Target, sporulation protein YabP from a Bacillota bacterium: MLDDRKRVSTPFQHKLTITEREAVVVDGVNNVESFDDQEVILETTSGMLILHGREFHIKQLNLDQGNLIIEGYVMGLEYAEEMGKKARGFLERLFK

Starting design, a 63-residue minibinder: MTEEERRRLAELALRKFRRYMAKPEDSISEKDLEIVFAAYLSRRTGLSREEAKRMFRERRAAA

Backbone model:
Amino acid sequence: MLDDRKRVSTPFQHKLTITEREAVVVDGVNNVESFDDQEVILETTSGMLILHGREFHIKQLNLDQGNLIIEGYVMGLEYAEEMGKKARGFLERLFK
Amino acid sequence: MTEEERRRLAELALRKFRRYMAKPEDSISEKDLEIVFAAYLSRRTGLSREEAKRMFRERRAAA
């Protein structure tokens, strides 16, 4: 059941702010699909966001408010058109 | 794998996760920690996110 997504009451504007390729502030986050120190895949109100980098770790996460703060080193990002189903495979092909 | 072994592995995985990925001083509720830990564990182990969430919850229930 997707009750938690419905209970986030209103869709937040998706916004992505990257400072010095080290701090990543994301708004409009609906879910965390995958998280690792080299890859973060997020479901956002504007599609699936794939972050690639190094030493990612979470500083703040609030899915009720739809915000996430990550620190690390950003090497790439992209948006995928499909809701999470092929995002990993597409990203893996891109970085070979 | 027994329930006890699964619970121990989940505890060890969570301790490593909290040390490197989502430290205790970071601002994350237990509810949100479950979600992000499940995403982390699923990626590293191939378990589904739902199974990883179950392991997270059962770890707490046994404590």
């Amino acid at each position: 059941m997707l009750d938690d997504r419905k209970r986030v009451s209103t869709p937040f504007q998706h916004k992505l702010t990257i400072t010095e390729r080290e701090a990543v502030v994301v708004d409009g986050v609906n879910n965390v699909e995958s998280f690792d120190d080299q890859e973060v895949i997020l479901e956002t109100t504007s599609g699936m966001l794939i972050l690639h980098g190094r030493e990612f770790h979470i500083k703040q996460l609030n899915l009720d408010q739809g915000n996430l703060i990550i620190e690390g080193y950003v090497m790439g990002l992209e948006y995928a058109e499909e809701m999470g189903k092929k995002a990993r495979g597409f990203l893996e092909r891109l970085f070979k | 794998m027994t329930e006890e072994e699964r619970r121990r592995l989940a505890e060890l995985a969570l301790r490593k996760f909290r040390r490197y990925m989502a430290k205790p001083e970071d601002s994350i509720s237990e509810k949100d920690l479950e979600i992000v830990f499940a995403a982390y564990l699923s990626r590293r182990t191939g378990l589904s996110r739902e199974e990883a969430k179950r392991m997270f919850r059962e770890r707490r229930a046994a404590a």

The site is built mostly from target strands, in two stretches, N31 to E39 and F56 to D64. Hydrophobic target residues F35, I58, L61 and L63 meet the binder's M21, I28, I35 and V36. Binder M21 and S27 make backbone hydrogen bonds with the target strand carrying I58, K59 and L61, while binder K31, R43, R44 and R49 form salt bridges with acidic groups on the target. All structures and effects described here come from computation, and none has been measured in an experiment.

## Mutant 1

Changing the binder's K to F at position 31, V to I at position 36 and R to M at position 49 is predicted to weaken binding. In the starting design, K31 pairs with target D64, R49 pairs with target E33, and V36 sits against target F35, I58 and L61. The mutant cannot be placed reliably, perhaps because it gives up both charges while enlarging a central side chain. The starting design remains the incumbent.

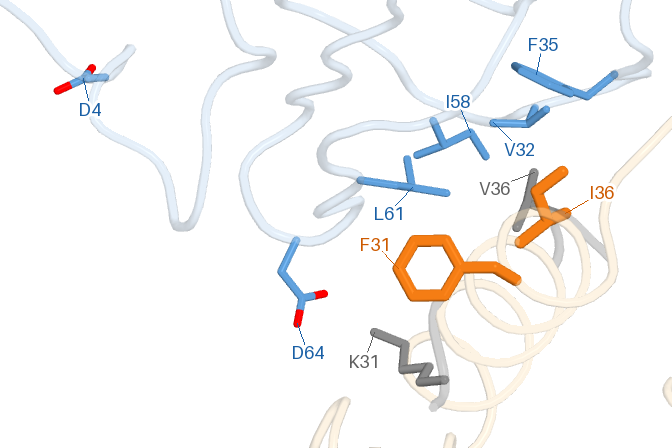
V to I at position 36 and K to F at position 31, with old side chains gray, new ones orange, and target residues including F35, I58, L61 and D64 blue. Throughout, dashed lines are the polar contacts of just the one model drawn; the text follows the consensus of the predictions, so the two can differ.

## Mutant 2

With V to Y at position 36 and S to H at position 42, the design scores below the incumbent. Both lie on helix 2, but only V36 has steady target contacts. No dependable binding mode emerges. A plausible reading is that tyrosine is too bulky for the hydrophobic patch that valine occupies.

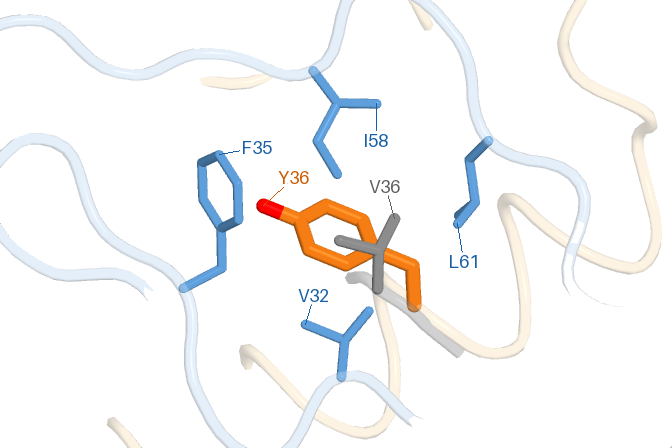
V to Y at position 36, with target V32, F35, I58 and L61.

## Mutant 3

The pair R to K at position 6 and A to Q at position 63 is predicted to be strongly beneficial. Neither position, one in helix 1 and one at the C-terminus, holds a steady target contact before or after. Elsewhere, binder F17 gains contact with target F35, and binder R44 loses its salt bridge to target D36. These contacts do not explain so large a gain. Both substitutions carry forward in the new incumbent.

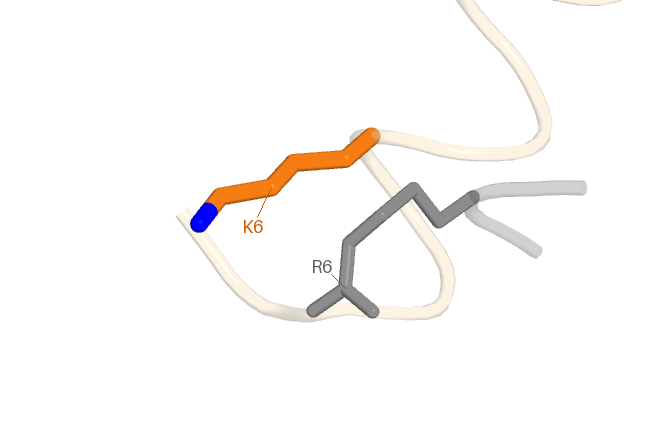
R to K at position 6, with the old binder overlaid on the new pose and no target residue near enough to draw.

## Mutant 4

After Y to F at position 20 and I to V at position 28, predicted binding is greatly reduced. Y20 only grazes target H57, whereas F20 lies against target F35, D36, D37 and H57. V28 keeps the loop's contacts with target I58 and L61 and adds Q60. However, the binder shifts, and its M21 loses target F35, D37 and the backbone bond to I58. The new ring may be taking over a surface that methionine serves better.

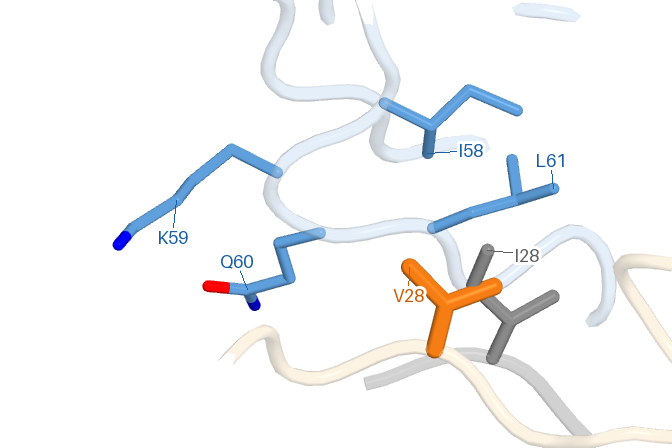
I to V at position 28, with target I58, K59, Q60 and L61.

## Mutant 5

Substituting Y to W at position 20 and A to L at position 22 is predicted to be highly deleterious. The original residues, around the end of helix 1, merely brush target H57 and I58, respectively. Larger ones might crowd the neighbouring backbone bond of binder M21, but the modelled complex is too uncertain to show this.

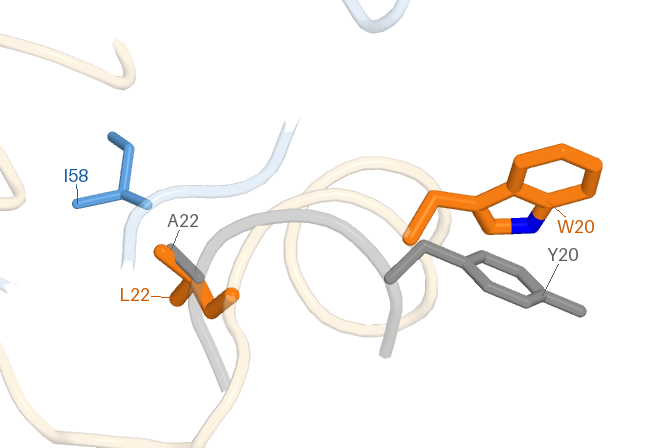
Y to W at position 20 and A to L at position 22, with target I58.

## Mutant 6

This mutant combines D to A at position 26, S to A at position 27 and K to R at position 31, and scores below the incumbent. A26 gives up a salt bridge with target K59. A27 retains the hydrogen bonds to target K59 and L61, as main-chain bonds need no serine hydroxyl, and R31 still pairs with target D64. Binder Y20 and R44 gain contacts, but F17 and M21 both leave target F35, and that lost hydrophobic cover may be the greater cost.

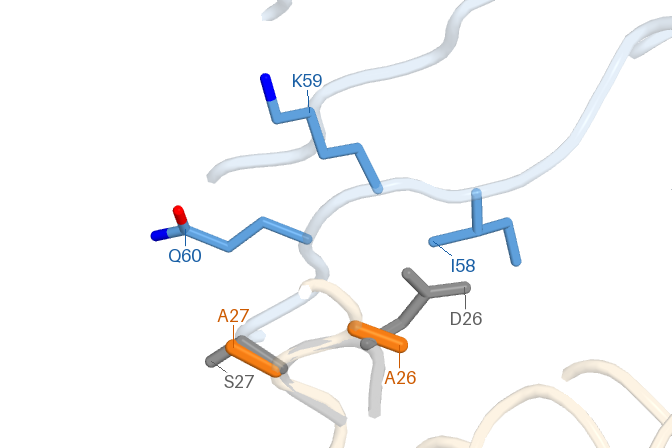
S to A at position 27 and D to A at position 26, with target I58, K59 and Q60.

## Mutant 7

Together, V to Y at position 36, S to H at position 42 and R to G at position 43 are predicted to weaken binding severely. On top of the substitutions from mutant 2, this removes the arginine that bridges to target D36 and E39 and puts a flexible glycine into helix 2. Any of these could contribute, and the mutant finds no convincing position on the target.

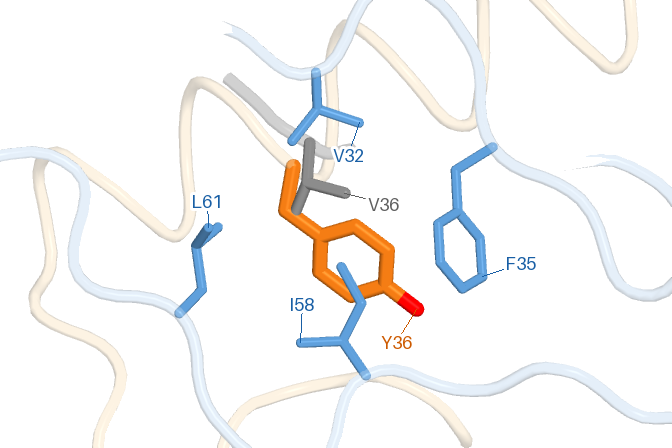
V to Y at position 36, beside target V32, F35, I58 and L61.

## Mutant 8

A design carrying A to M at position 39, R to L at position 43 and R to L at position 49 scores far below the incumbent. A39 lies close against target V32 and S34, where methionine may not fit. Leucines cannot replace the arginines' salt bridges to target E33, D36 and E39. The mutant's own contacts remain unresolved.

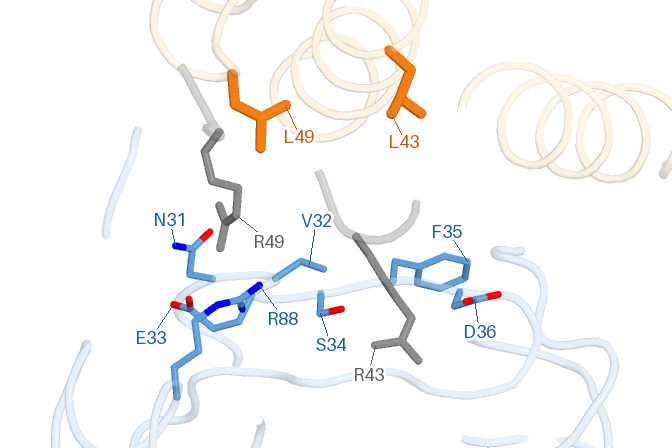
R to L at positions 43 and 49, overlaid on the earlier pose, with target residues including E33, S34 and D36.

## Mutant 9

With D to A at position 26, I to T at position 35 and S to H at position 42, predicted binding is improved. A26 still rests against target K59, though without the salt bridge. The smaller T35 keeps contact with target L63, and position 42 still has no steady partner. The contacts offer no clear cause for the gain, but suggest that the charge pair with K59 is dispensable. This becomes the incumbent, with all three substitutions kept.

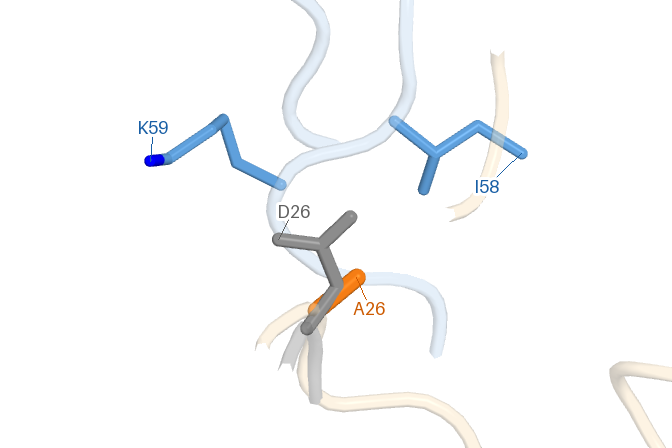
D to A at position 26, with target I58 and K59.

## Mutant 10

Changing K to L at position 31 and R to E at position 43 is predicted to be deleterious. K31 by now only skims target D64, so leucine has little contact to lose. E43 makes a hydrogen bond to target S34, but puts a negative charge beside target D36 and E39, where arginine made salt bridges. Repulsion is a likely cost, and binder I28 also loses target I58.

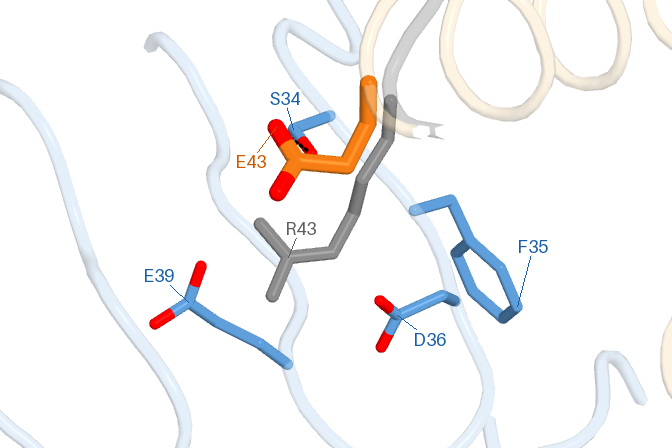
R to E at position 43, with target S34, F35, D36 and E39.

## Mutant 11

The set V to A at position 36, A to L at position 39 and R to A at position 49 scores far below the incumbent. With no trustworthy complex to inspect, the old contacts are the only guide. A36 would cover less of target F35, I58 and L61, L39 could crowd target V32 and S34, and A49 cannot form the salt bridge to target E33.

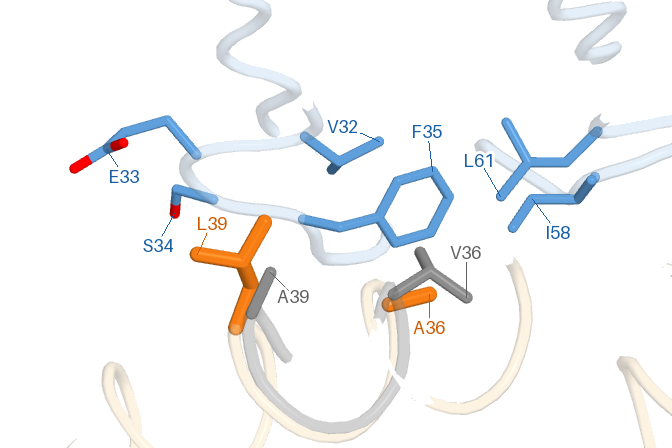
A to L at position 39 and V to A at position 36, overlaid on the earlier pose, with target V32, S34, F35, I58 and L61.

## Mutant 12

Here the substitutions are Y to D at position 20, M to W at position 21 and A to G at position 26, and predicted binding is sharply reduced. The flexible M21 lies across target F35, D36 and D37, a fit that a rigid indole may not reproduce. D20 adds negative charge near that acidic stretch, and G26 removes the methyl group beside target K59. The binder's placement becomes uncertain.

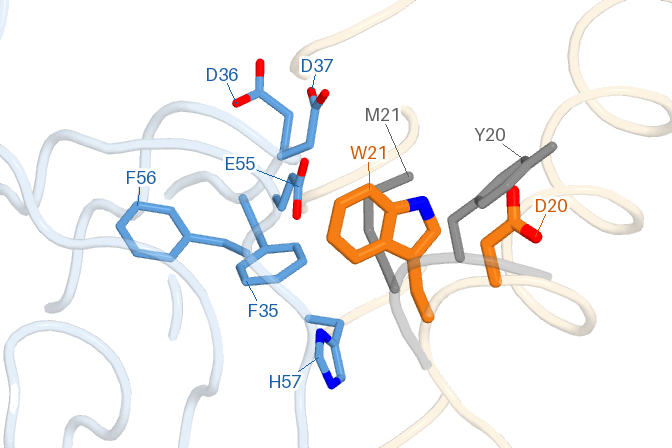
M to W at position 21 and Y to D at position 20, with target residues including F35, D36, D37 and H57.

## Mutant 13

Pairing A to L at position 26 with R to L at position 49 is predicted to weaken binding greatly. From helix 3, R49 holds target E33 through both a salt bridge and a hydrogen bond to its backbone, and a leucine side chain can make neither. No reliable arrangement is found, so that loss cannot be separated from the added bulk beside target K59.

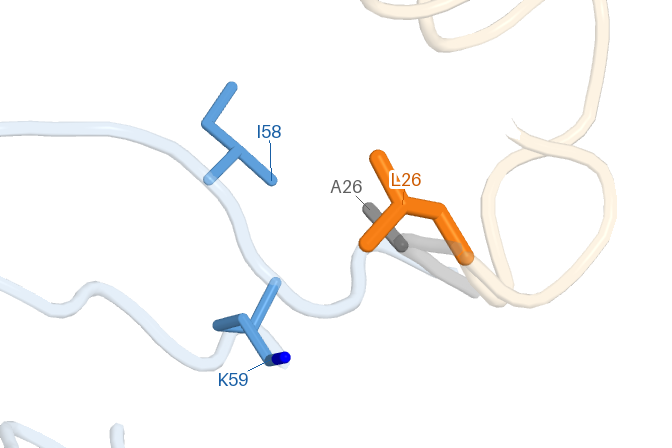
A to L at position 26, with target I58 and K59.

## Mutant 14

The adjacent substitutions A to E at position 39 and Y to L at position 40 are predicted to be strongly deleterious. Position 39 trades target V32 and S34 for N31, and position 40 trades target D36 for S34. The binder shifts, with helix 1 picking up target F90, L94 and F95 while losing contacts at F35, D36 and D37. The new hydrophobic contacts apparently do not make up for the original fit.

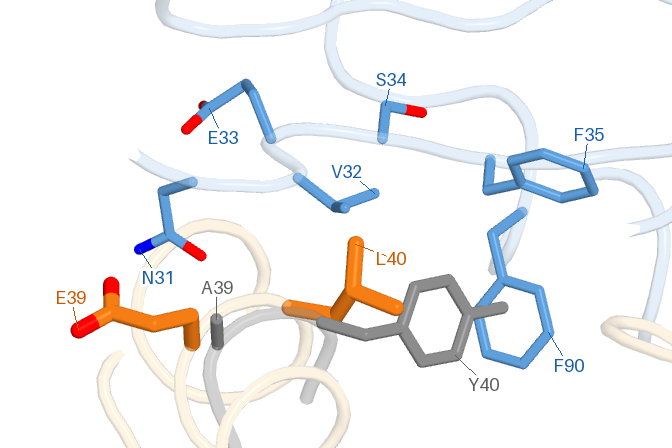
A to E at position 39 and Y to L at position 40, with the old binder overlaid on the new pose near target N31, V32, S34 and F90.

## Mutant 15

With M to H at position 21, A to I at position 26 and R to P at position 43, the mutant scores far below the incumbent. H21 keeps only a glancing contact with target I58, without the backbone bond, and I26 makes little contact despite its size. P43 loses the salt bridges to target D36 and E39 and probably distorts helix 2. Binder F17, I28 and V36 also lose hydrophobic contacts, suggesting a general loosening.

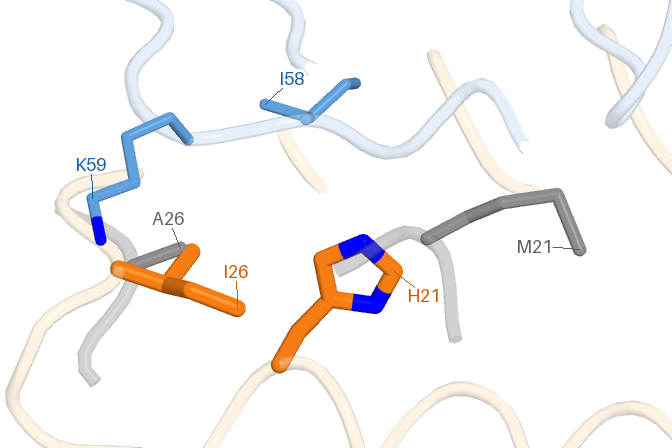
M to H at position 21 and A to I at position 26, with the old binder overlaid on the new pose near target I58 and K59.

## Mutant 16

After M to W at position 21 and R to G at position 43, predicted binding is much reduced. Neither new residue engages the target steadily, so the old contacts with target F35, D36, D37 and E39 go, along with the backbone bond from position 21. Binder Y20 now bonds to the backbone of target I58, but this appears to be poor compensation.

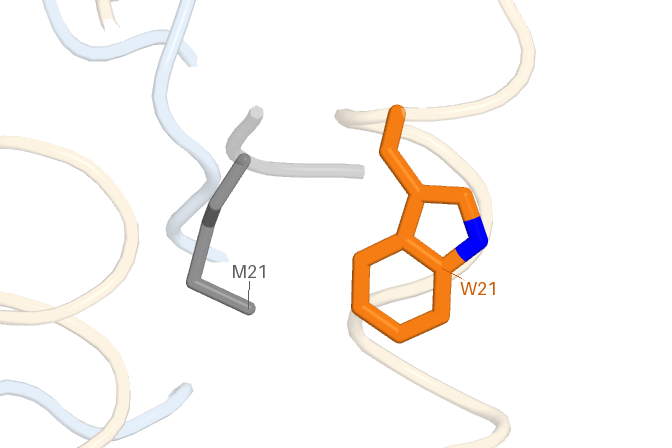
M to W at position 21, with the old binder overlaid on the new pose and no target residue within drawing range.

## Mutant 17

Combining A to V at position 26, R to E at position 43 and R to N at position 49 is predicted to be very deleterious. The charge reversal from mutant 10 now comes with loss of the charged partner for target E33 and a branched side chain beside target K59. No settled complex results, plausibly because the binder no longer complements the acidic side of the site.

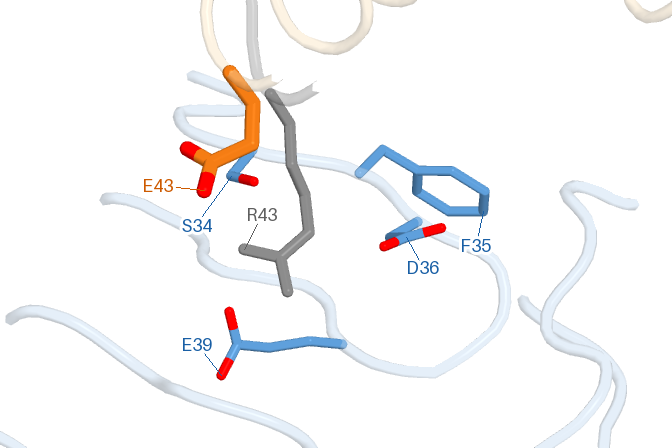
R to E at position 43, beside target S34, F35, D36 and E39.

## Mutant 18

The substitutions Y to F at position 20, A to V at position 26 and R to K at position 43 are predicted to weaken binding substantially. K43 preserves the salt bridges to target D36 and E39, so lost charge is not the explanation. F20 moves onto target F35, F56 and H57, V26 only brushes target I58 and K59, and binder I28 loses target I58. As in mutant 4, extra contact from F20 accompanies a loss elsewhere, though its effect is not isolated.

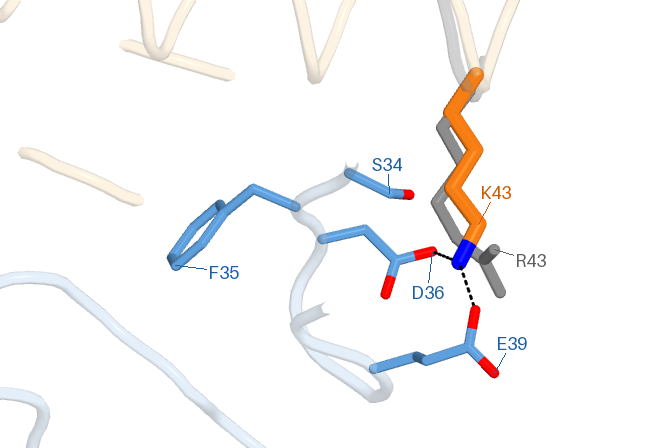
R to K at position 43, with target S34, F35, D36 and E39.

## Mutant 19

A mutant with A to V at position 39, Y to W at position 40 and R to Y at position 49 scores far below the incumbent. It enlarges the residues facing target V32, S34 and D36 and removes the charge opposite target E33. Crowding and lost attraction are both reasonable guesses, as the binding geometry cannot be assigned with confidence.

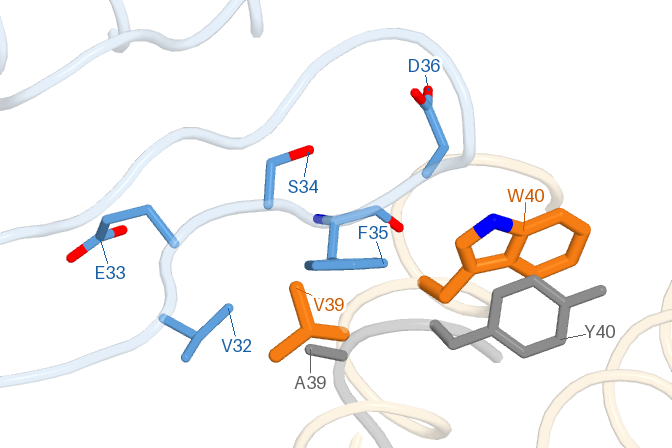
A to V at position 39 and Y to W at position 40, with target V32, E33, S34, F35 and D36.

## The resulting design

The best design overall is mutant 9: MTEEEKRRLAELALRKFRRYMAKPEASISEKDLETVFAAYLHRRTGLSREEAKRMFRERRAAQ

It carries R to K at position 6, D to A at position 26, I to T at position 35, S to H at position 42 and A to Q at position 63. It scores far above the starting design, and its interface is predicted with confidence.

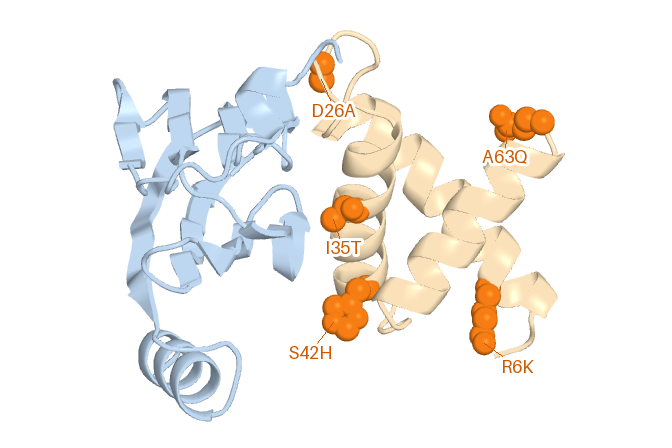
The final complex, with the target pale blue, the binder pale orange, and side chains that differ from the start as orange spheres.

Against this target, the predictions favor a hydrophobic centre, with binder F17, M21, I28 and V36 covering target F35, I58 and L61, and binder D32 and T35 meeting target L63. They also favor keeping the backbone bonds from binder positions 21 and 27 to the target strand. Flexible methionine appears to suit position 21, valine position 36, and alanine positions 26 and 39. On the acidic side, the preferred designs keep binder R43 opposite target D36 and E39, and binder R49 opposite target E33.

The predictions disfavor removing or reversing those positive charges, adding bulk at binder positions 21, 26, 36 or 39, replacing the tyrosines at 20 and 40, and putting glycine or proline at 43. Every mutant changes several residues, so these preferences are inferred from combinations. The designs that score higher leave the central contacts in place and differ at the edge of the interface or away from it.